# Antibody substitutions against a D-isomer specific 2-hydroxyacid dehydrogenase catalytic domain-containing protein

Our target had this sequence: MTVSTELKDYVLDLYHPDALDLIQNIPGIQAILPGDPRMGTWHSDADGLMVRSDSRLTERDFAKAQRLRVVVKQDVGVDNIDLNAAKKRSITVHNTPLSTGH

Our starting antibody Fv, numbered sequentially along each chain, was: VH: EVQLVESGGGLVQPGGSLRLSCAASGYTFTNHFMNWVRQAPGKGLEWVGWIYTGNGATTYAADFKRRFTFSLDTSKSTAYLQMNSLRAEDTAVYYCAKDPPPDDPHGEYMDVWGQGTLVTVSS VL: DIQMTQSPSSLSASVGDRVTITCSASQDISKYLNWYQQKPGKAPKVLIYFADKLQSGVPSRFSGSGSGTDFTLTISSLQPEDFATYYCQQTNKSPYTFGQGTKVEIK

The predicted pose of the binder on its target:
């Protein structure tokens, strides 16, 4: 018997609707979007996060996160993300500065 | 009534070790950040680090991470600070202090402090 | 590490005076700045958190302001019980550094 586990990605910031459509259609990924009632539980079960500049990811956030492995940042810069704290906990941060809003 | 009570302070020789306790009461102990802060006589406050009582995750200020270790006994609602290789400059009052529950988006401050326990490192 | 610099280091003022204490961060900390009061022989207590939010039970004569790198604690009408040392603390990024303190003496 096979147990299939979908990865959970939380989208913490507002993205263009076209980008949300793409995110929601990634195979093997359950995307949890702004406005979803589950948004407040991301520390317990997120496998990945998608952020722009409005969310702050701190050492306390990374300490509380139980399953988080990857953070994808759109927009220029990573000032809102504690990179050292992510590295300390083996969480990969990808920065994609060329967003669809260019 | 929320209370934090430190204990275990005292006189110790340079190179010695000491374990401080922070006994918590009056709230649900788990899922809070517990900070340690010290104050040398006549000096300002210095943040030592925190332990998250939900999973034991720790962060130390760089000067302490090789010599100081935080731990928990959740069955006793108690946090510990193990101090090793003590130096004269470690002489201070040591406080434990908790943050509000971490689901408060602005809850990154120490809302309850213990009374402190004095550690003196002297020959 | 983020350095926090308070000014002045000490001051004397009369009951009823408006007192202003400043705190400067070596880099942008948004509004992640707290103010604590410490009386001799006592543990600190929080007055202000998130730059401008008043802790429950703290008198309304205390207020905070600022964002980015420059922050202010104001006591609008100094009272005899306000004799204390005041510390700012940033919590934007560990280590969560304190300012060196400002001692307020009442004449």
């Amino acid at each position: 018997m096979t147990v299939s586990t979908e990865l959970k990605d939380y989208v913490l910031d507002l993205y263009h609707p076209d980008a949300l459509d793409l995110i929601q259609n990634i195979p093997g990924i359950q995307a949890i979007l702004p406005g979803d009632p589950r948004m407040g539980t991301w520390h317990s079960d997120a496998d990945g996060l998608m952020v722009r500049s409005d969310s702050r990811l701190t050492e306390r956030d990374f300490a509380k996160a139980q399953r988080l492995r990857v953070v994808v940042k759109q927009d220029v810069g990573v000032d809102n993300i504690d990179l050292n704290a992510a590295k300390k906990r083996s969480i990969t941060v990808h920065n994609t500065p060329l967003s669809t809003g260019h | 009534e929320v209370q934090l009570v430190e204990s275990g302070g005292g006189l110790v020789q340079p190179g010695g070790s000491l374990r401080l306790s922070c006994a918590a009461s009056g709230y649900t102990f788990t899922n809070h950040f517990m900070n340690w802060v010290r104050q040398a006589p006549g000096k300002g406050l210095e943040w030592v680090g925190w332990i998250y009582t939900g999973n034991g995750a720790t962060t130390y200020a760089a000067d302490f991470k090789r010599r100081f270790t935080f731990s928990l006994d959740t069955s006793k609602s108690t946090a510990y600070l193990q101090m090793n290789s003590l130096r004269a400059e470690d002489t201070a009052v040591y406080y434990c202090a908790k943050d509000p529950p971490p689901d408060d988006p602005h809850g990154e401050y120490m809302d309850v402090w213990g009374q402190g326990t004095l550690v003196t490192v002297s020959s | 590490d983020i350095q926090m610099t308070q000014s002045p280091s000490s001051l004397s003022a009369s009951v009823g005076d408006r007192v202003t204490i400043t705190c400067s961060a070596s880099q942008d900390i948004s509004k992640y700045l707290n103010w604590y009061q410490q009386k001799p022989g006592k543990a600190p207590k929080v007055l202000i958190y998130f730059a401008d939010k008043l802790q429950s039970g703290v008198p309304s004569r205390f207020s905070g302001s600022g964002s980015g790198t420059d922050f202010t604690l104001t006591i609008s009408s100094l009272q005899p019980e306000d004799f204390a040392t005041y510390y700012c603390q940033q919590t934007n990024k560990s280590p969560y550094t304190f300012g060196q303190g400002t001692k307020v003496e009442i004449k």

Every structure and binding effect here was predicted by computation, and none was measured.

## Round 1: heavy glutamate 108 to glutamine, light tyrosine 32 to lysine

Think of this pair as a predicted downgrade from the starting design, our first parent. In CDR-H3, heavy Gln108 still lay against target Arg60 but gave up glutamate's salt bridge to target Arg56. In CDR-L1, light Lys32 lost tyrosine's packing on that same arginine, and two light-chain backbone hydrogen bonds to it disappeared. Neither substitution could be blamed alone.

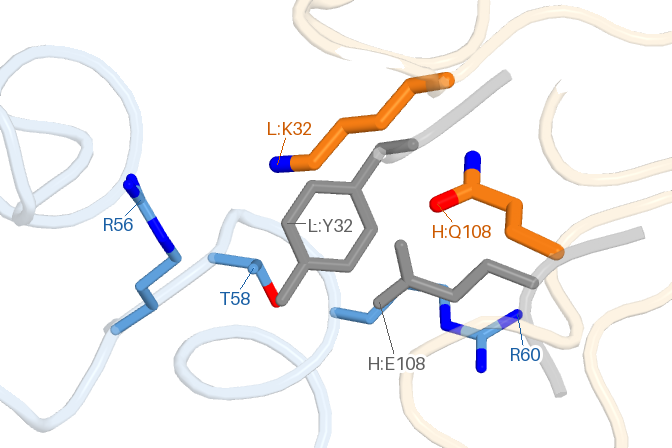
Heavy glutamate 108 to glutamine and light tyrosine 32 to lysine, with old side chains gray, new ones orange, and target Arg56, Thr58 and Arg60 blue. Only one of the repeated predictions is pictured each time, with dashes for its possible hydrogen bonds; a bond that most other predictions lack is treated as absent in the text.

## Round 2: heavy alanine 57 to glycine, light tyrosine 32 to alanine

We evaluated these together, and the computed call was strongly unfavorable. Heavy Ala57, in CDR-H2, had touched target Ala63, and light Tyr32 had covered target Arg56. Trimming both perhaps removed too much surface, but the variant could not be placed reliably enough to tell.

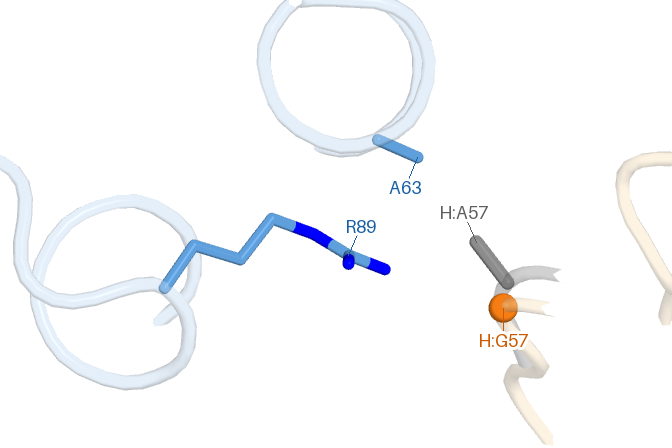
Heavy alanine 57 to glycine, near target Ala63 and Arg89.

## Round 3: heavy phenylalanine 33 to methionine, light tyrosine 32 to phenylalanine

With these made, the binder was predicted to grip far more loosely than the parent. Heavy Phe33, in CDR-H1, had rested on target Arg60 and Lys64. Methionine replaced its flat ring with a flexible chain, while light position 32 lost only a hydroxyl. No dependable complex emerged to show which mattered.

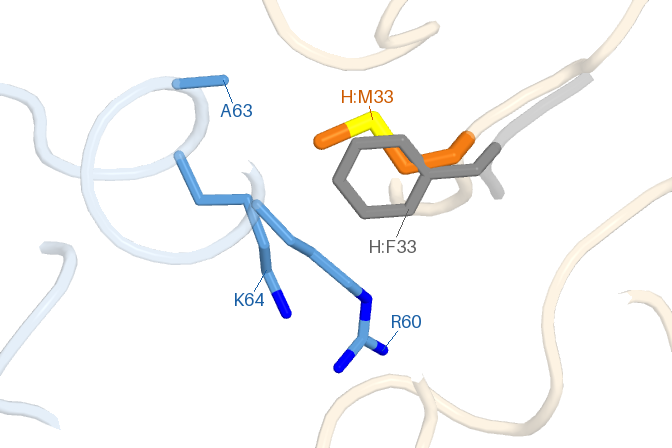
Heavy phenylalanine 33 to methionine, near target Arg60, Ala63 and Lys64.

## Round 4: heavy alanine 57 to aspartate

Here, note that predicted affinity improved. Heavy Asp57 kept alanine's contact with target Ala63 and added a salt bridge to target Arg89, although heavy Thr58 lost its backbone hydrogen bond to that arginine. Light Tyr32 also gained a hydrogen bond to target Arg56. A short acid apparently suited this spot beside a positive charge, and the variant became the parent.

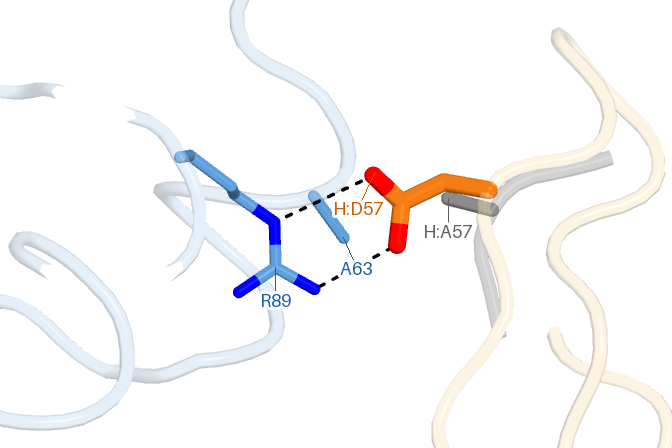
Heavy alanine 57 to aspartate, near target Ala63 and Arg89.

## Round 5: heavy aspartate 57 to glutamate

This substitution likely made a looser binder, according to the prediction. Glutamate preserved both the target Ala63 contact and the Arg89 salt bridge. Elsewhere, however, heavy Thr58 let go of target Lys88, and target Arg56 lost a salt bridge and a hydrogen bond. The extra methylene may have strained the wider fit. We kept aspartate.

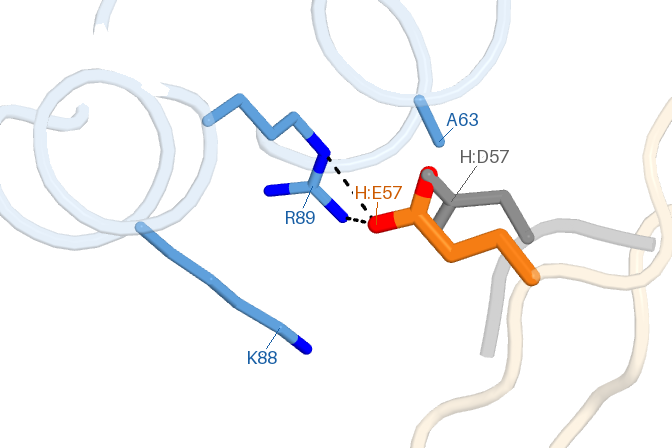
Heavy aspartate 57 to glutamate, near target Ala63, Lys88 and Arg89.

## Round 6: heavy tyrosine 52 to threonine, heavy tyrosine 109 to isoleucine

Think of these as a large predicted downgrade. In CDR-H2, heavy Tyr52 had leaned on target Lys64, whereas threonine only grazed target Ala63. Heavy position 109, in CDR-H3, hardly reached target Arg60 either way. Heavy Asn55 and Asp57 also lost their contacts with target Ala63, suggesting a disturbed CDR-H2, though neither substitution was tested alone.

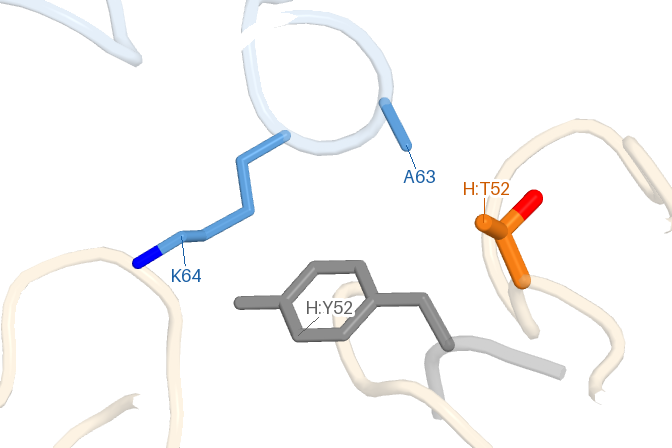
Heavy tyrosine 52 to threonine, near target Ala63 and Lys64.

## Round 7: heavy phenylalanine 33 to tyrosine, heavy tyrosine 52 to arginine

The computed verdict on this pair was strongly unfavorable. Both original rings had contacted target Lys64, with heavy Phe33 also covering target Arg60 and Ala63. An added hydroxyl might have crowded that helix, or arginine might have repelled the lysine. Without a trustworthy model, both remained guesses.

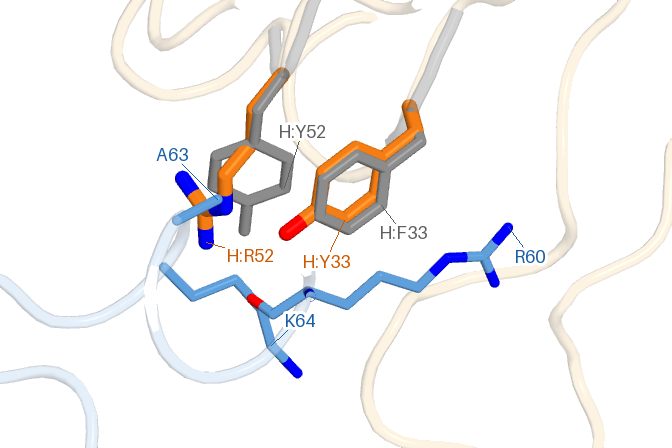
Heavy phenylalanine 33 to tyrosine and tyrosine 52 to arginine, laid onto the parent's pose near target Arg60, Ala63 and Lys64.

## Round 8: heavy histidine 106 to asparagine, heavy glutamate 108 to glutamine

Once these were made, the binder was expected to grip more tightly than the parent. Heavy His106 had lacked a steady contact, and asparagine only brushed target Arg60. Heavy Gln108 stayed against that arginine but lost the salt bridge to target Arg56.

Around them, CDR-H3 changed its hold on target Arg60. Heavy Asp99 surrendered its salt bridge, while heavy Pro102 added packing and the backbones of heavy Asp104 and Pro105 added hydrogen bonds. That arrangement plausibly explained the gain, and we carried both substitutions forward.

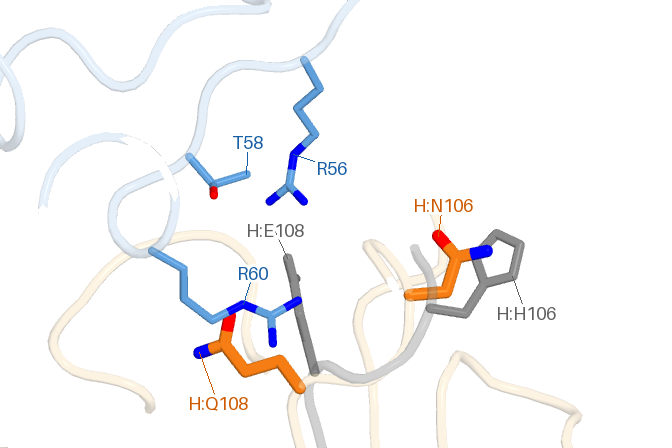
Heavy histidine 106 to asparagine and glutamate 108 to glutamine, near target Arg56, Thr58 and Arg60.

## Round 9: heavy asparagine 55 to aspartate

Note that this one sharply weakened predicted affinity. Heavy Asn55 had hydrogen-bonded to the backbone of target Ala63 and nestled against target Gln66. Aspartate has a similar shape but cannot donate a hydrogen bond to a backbone carbonyl. That was a plausible cause, although the variant's placement was too uncertain to confirm it.

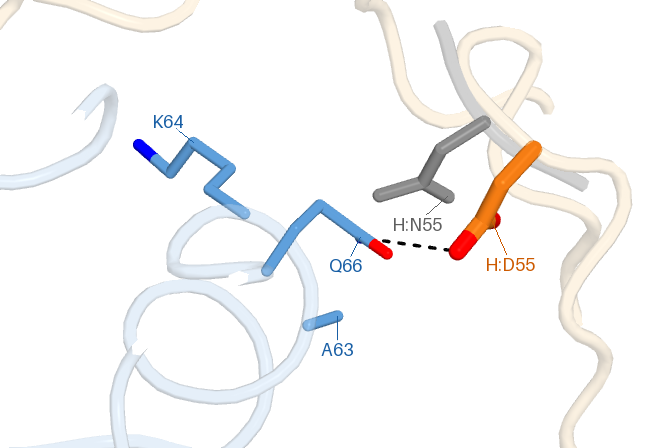
Heavy asparagine 55 to aspartate, near target Ala63, Lys64 and Gln66.

## Round 10: heavy glutamine 108 to aspartate

The prediction pointed to a much looser binder. Heavy Asp108 retained the packing on target Arg60 and added a salt bridge to it, as did heavy Asp99. But heavy Pro102 came off that arginine, and heavy Thr59 lost a hydrogen bond to target Arg89. The new charge pairs seemingly came at the expense of a better fit.

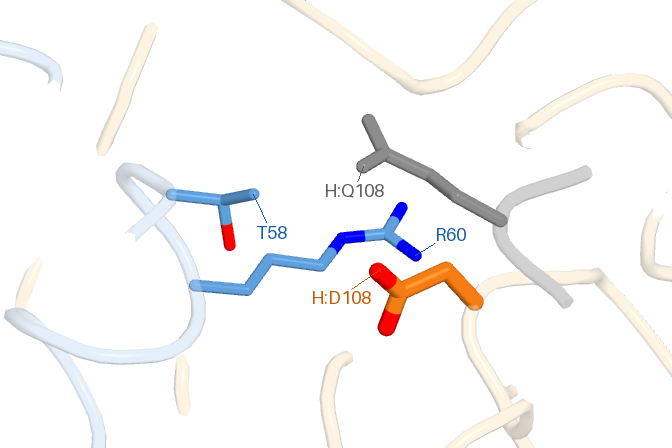
Heavy glutamine 108 to aspartate, near target Thr58 and Arg60.

## Round 11: heavy aspartate 104 to isoleucine, heavy glutamine 108 to glutamate

Think of this combination as a steep predicted downgrade. Heavy Ile104 lost aspartate's backbone hydrogen bond to target Arg60, while heavy Glu108 lay against the arginine without regaining its old salt bridge to target Arg56. Heavy Pro102 and Pro105 also released target Arg60. Either substitution could have reshaped the loop.

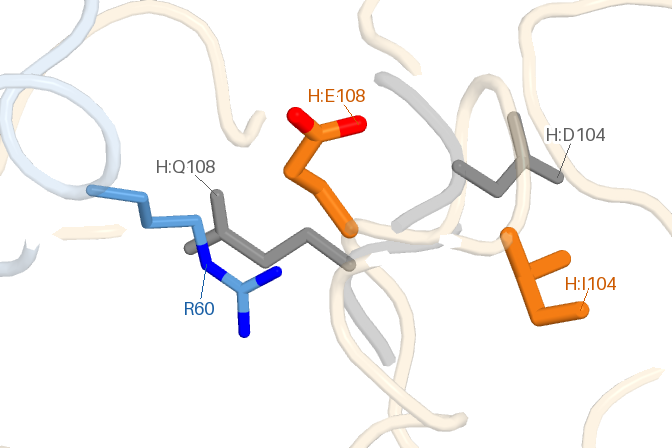
Heavy aspartate 104 to isoleucine and glutamine 108 to glutamate, near target Arg60.

## Round 12: heavy aspartate 57 to glutamate

Evaluated on the newer parent, this substitution drew a strongly unfavorable prediction. The salt bridge to target Arg89 survived, but the packing on target Ala63 did not, and the antibody shifted. Heavy Asn55 and Thr59 lost hydrogen bonds to target Ala63 and Lys88, respectively. Again, length seemed to matter as well as charge.

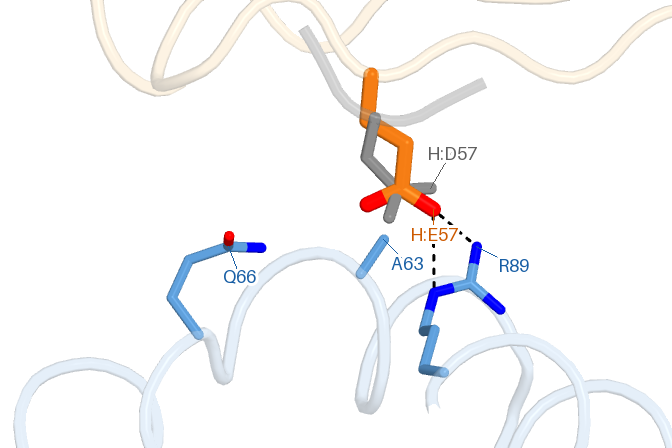
Heavy aspartate 57 to glutamate, near target Ala63, Gln66 and Arg89.

## Round 13: light tyrosine 32 to arginine, light lysine 93 to tyrosine

With both in place, the modelled grip was tighter than the parent's. In CDR-L3, light Tyr93 settled against target Asp82, which lysine had scarcely reached. Light Arg32 kept the packing on target Arg56, but lost a hydrogen bond and brought like charges together. Light Ser94 also lost its hydrogen bond to target Glu59.

Arginines can stack despite their charge, and the new ring may have added useful surface, but the contacts could not assign credit. Both substitutions entered the parent.

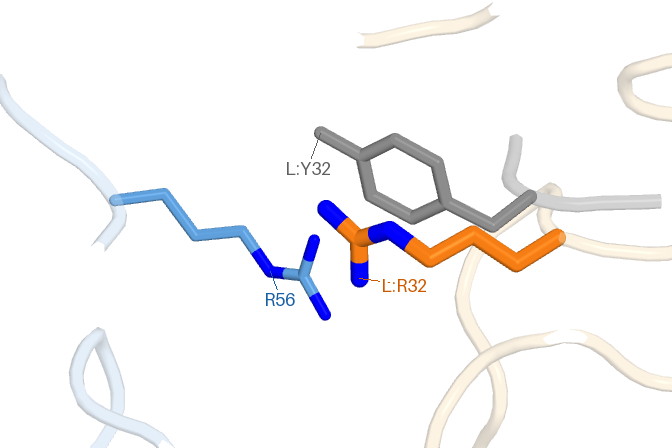
Light tyrosine 32 to arginine, near target Arg56.

## Round 14: heavy tryptophan 50 to glutamate, heavy aspartate 57 to glutamine

Note that predicted affinity fell steeply here. Heavy Trp50, in CDR-H2, had spanned target Glu59 and Arg60, so glutamate put an acid where a large ring had met another acid. Heavy Gln57 lacked the charge to form a salt bridge with target Arg89. Either could have hurt, and no credible binding geometry emerged.

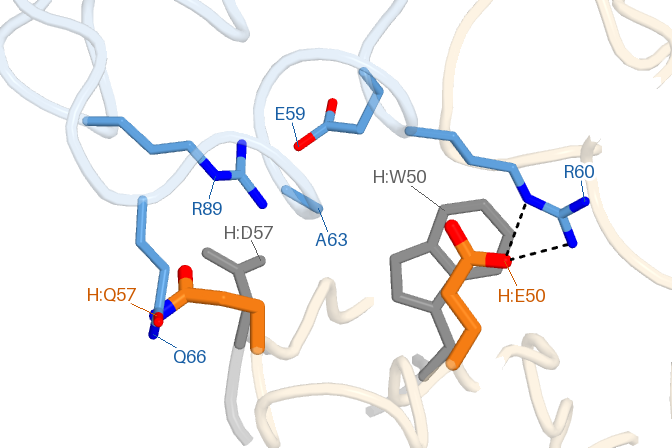
Heavy tryptophan 50 to glutamate and aspartate 57 to glutamine, near target Glu59, Arg60, Ala63 and Arg89.

## Round 15: light tyrosine 93 to phenylalanine, light tyrosine 96 to aspartate

These CDR-L3 substitutions likely made a looser binder, the modelling suggested. Light Phe93 still rested on target Asp82. Light Asp96 traded tyrosine's hydrogen bond to target Glu59 for a salt bridge with target Arg60, from which heavy Pro102 and Asp104 withdrew. The acid may have competed with CDR-H3, though it was never tested alone. The parent stood.

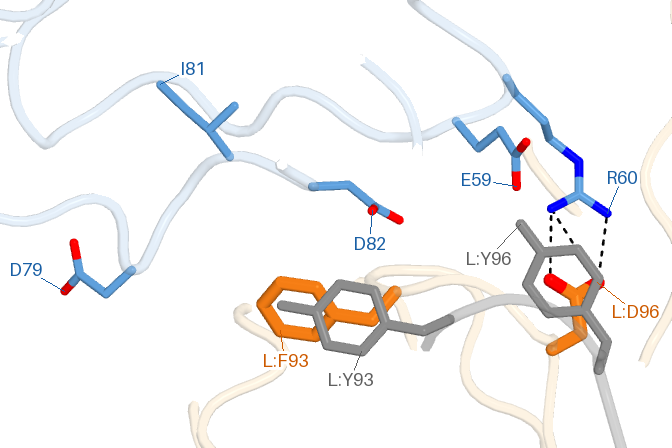
Light tyrosine 93 to phenylalanine and tyrosine 96 to aspartate, near target Glu59, Arg60 and Asp82.

## What the predictions favored

The best design came from round 13 and carried heavy Asp57, Asn106 and Gln108 with light Arg32 and Tyr93. It was predicted to bind far better than the start, through a confidently modelled interface.

Its sequence was: VH: EVQLVESGGGLVQPGGSLRLSCAASGYTFTNHFMNWVRQAPGKGLEWVGWIYTGNGDTTYAADFKRRFTFSLDTSKSTAYLQMNSLRAEDTAVYYCAKDPPPDDPNGQYMDVWGQGTLVTVSS VL: DIQMTQSPSSLSASVGDRVTITCSASQDISKRLNWYQQKPGKAPKVLIYFADKLQSGVPSRFSGSGSGTDFTLTISSLQPEDFATYYCQQTNYSPYTFGQGTKVEIK

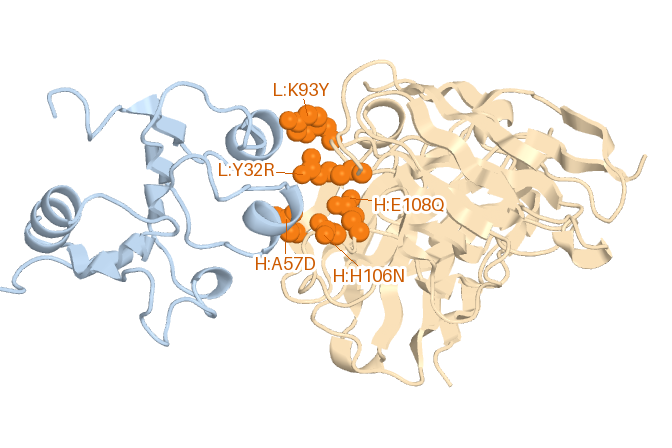
The final complex, with the target pale blue, the binder pale orange and side chains that differ from the start as orange spheres.

So what did this target want? Along its helix from Glu59 to Lys64, the predictions favored aromatic rings at heavy 33, 50 and 52, although these were only ever replaced in paired substitutions. Around target Arg60, they favored heavy Pro102, neutral Gln108 and backbone hydrogen bonds from heavy Asp104 and Gly107.

Near target Ala63 and Arg89, they favored an amide at heavy 55 and a short acid at heavy 57. Heavy Thr58 and Thr59 supplied hydrogen bonds to target Lys88, with the latter also reaching target Glu59 and Arg89. On the light chain, the preferred design had Arg32 and Asn92 against target Arg56, Tyr93 on target Asp82, and Tyr96 hydrogen-bonded to target Glu59.

The predictions argued against stripping away the heavy-chain rings, lengthening the acid at heavy 57, putting an acid at heavy 55, or adding acids simply to pair with target Arg60.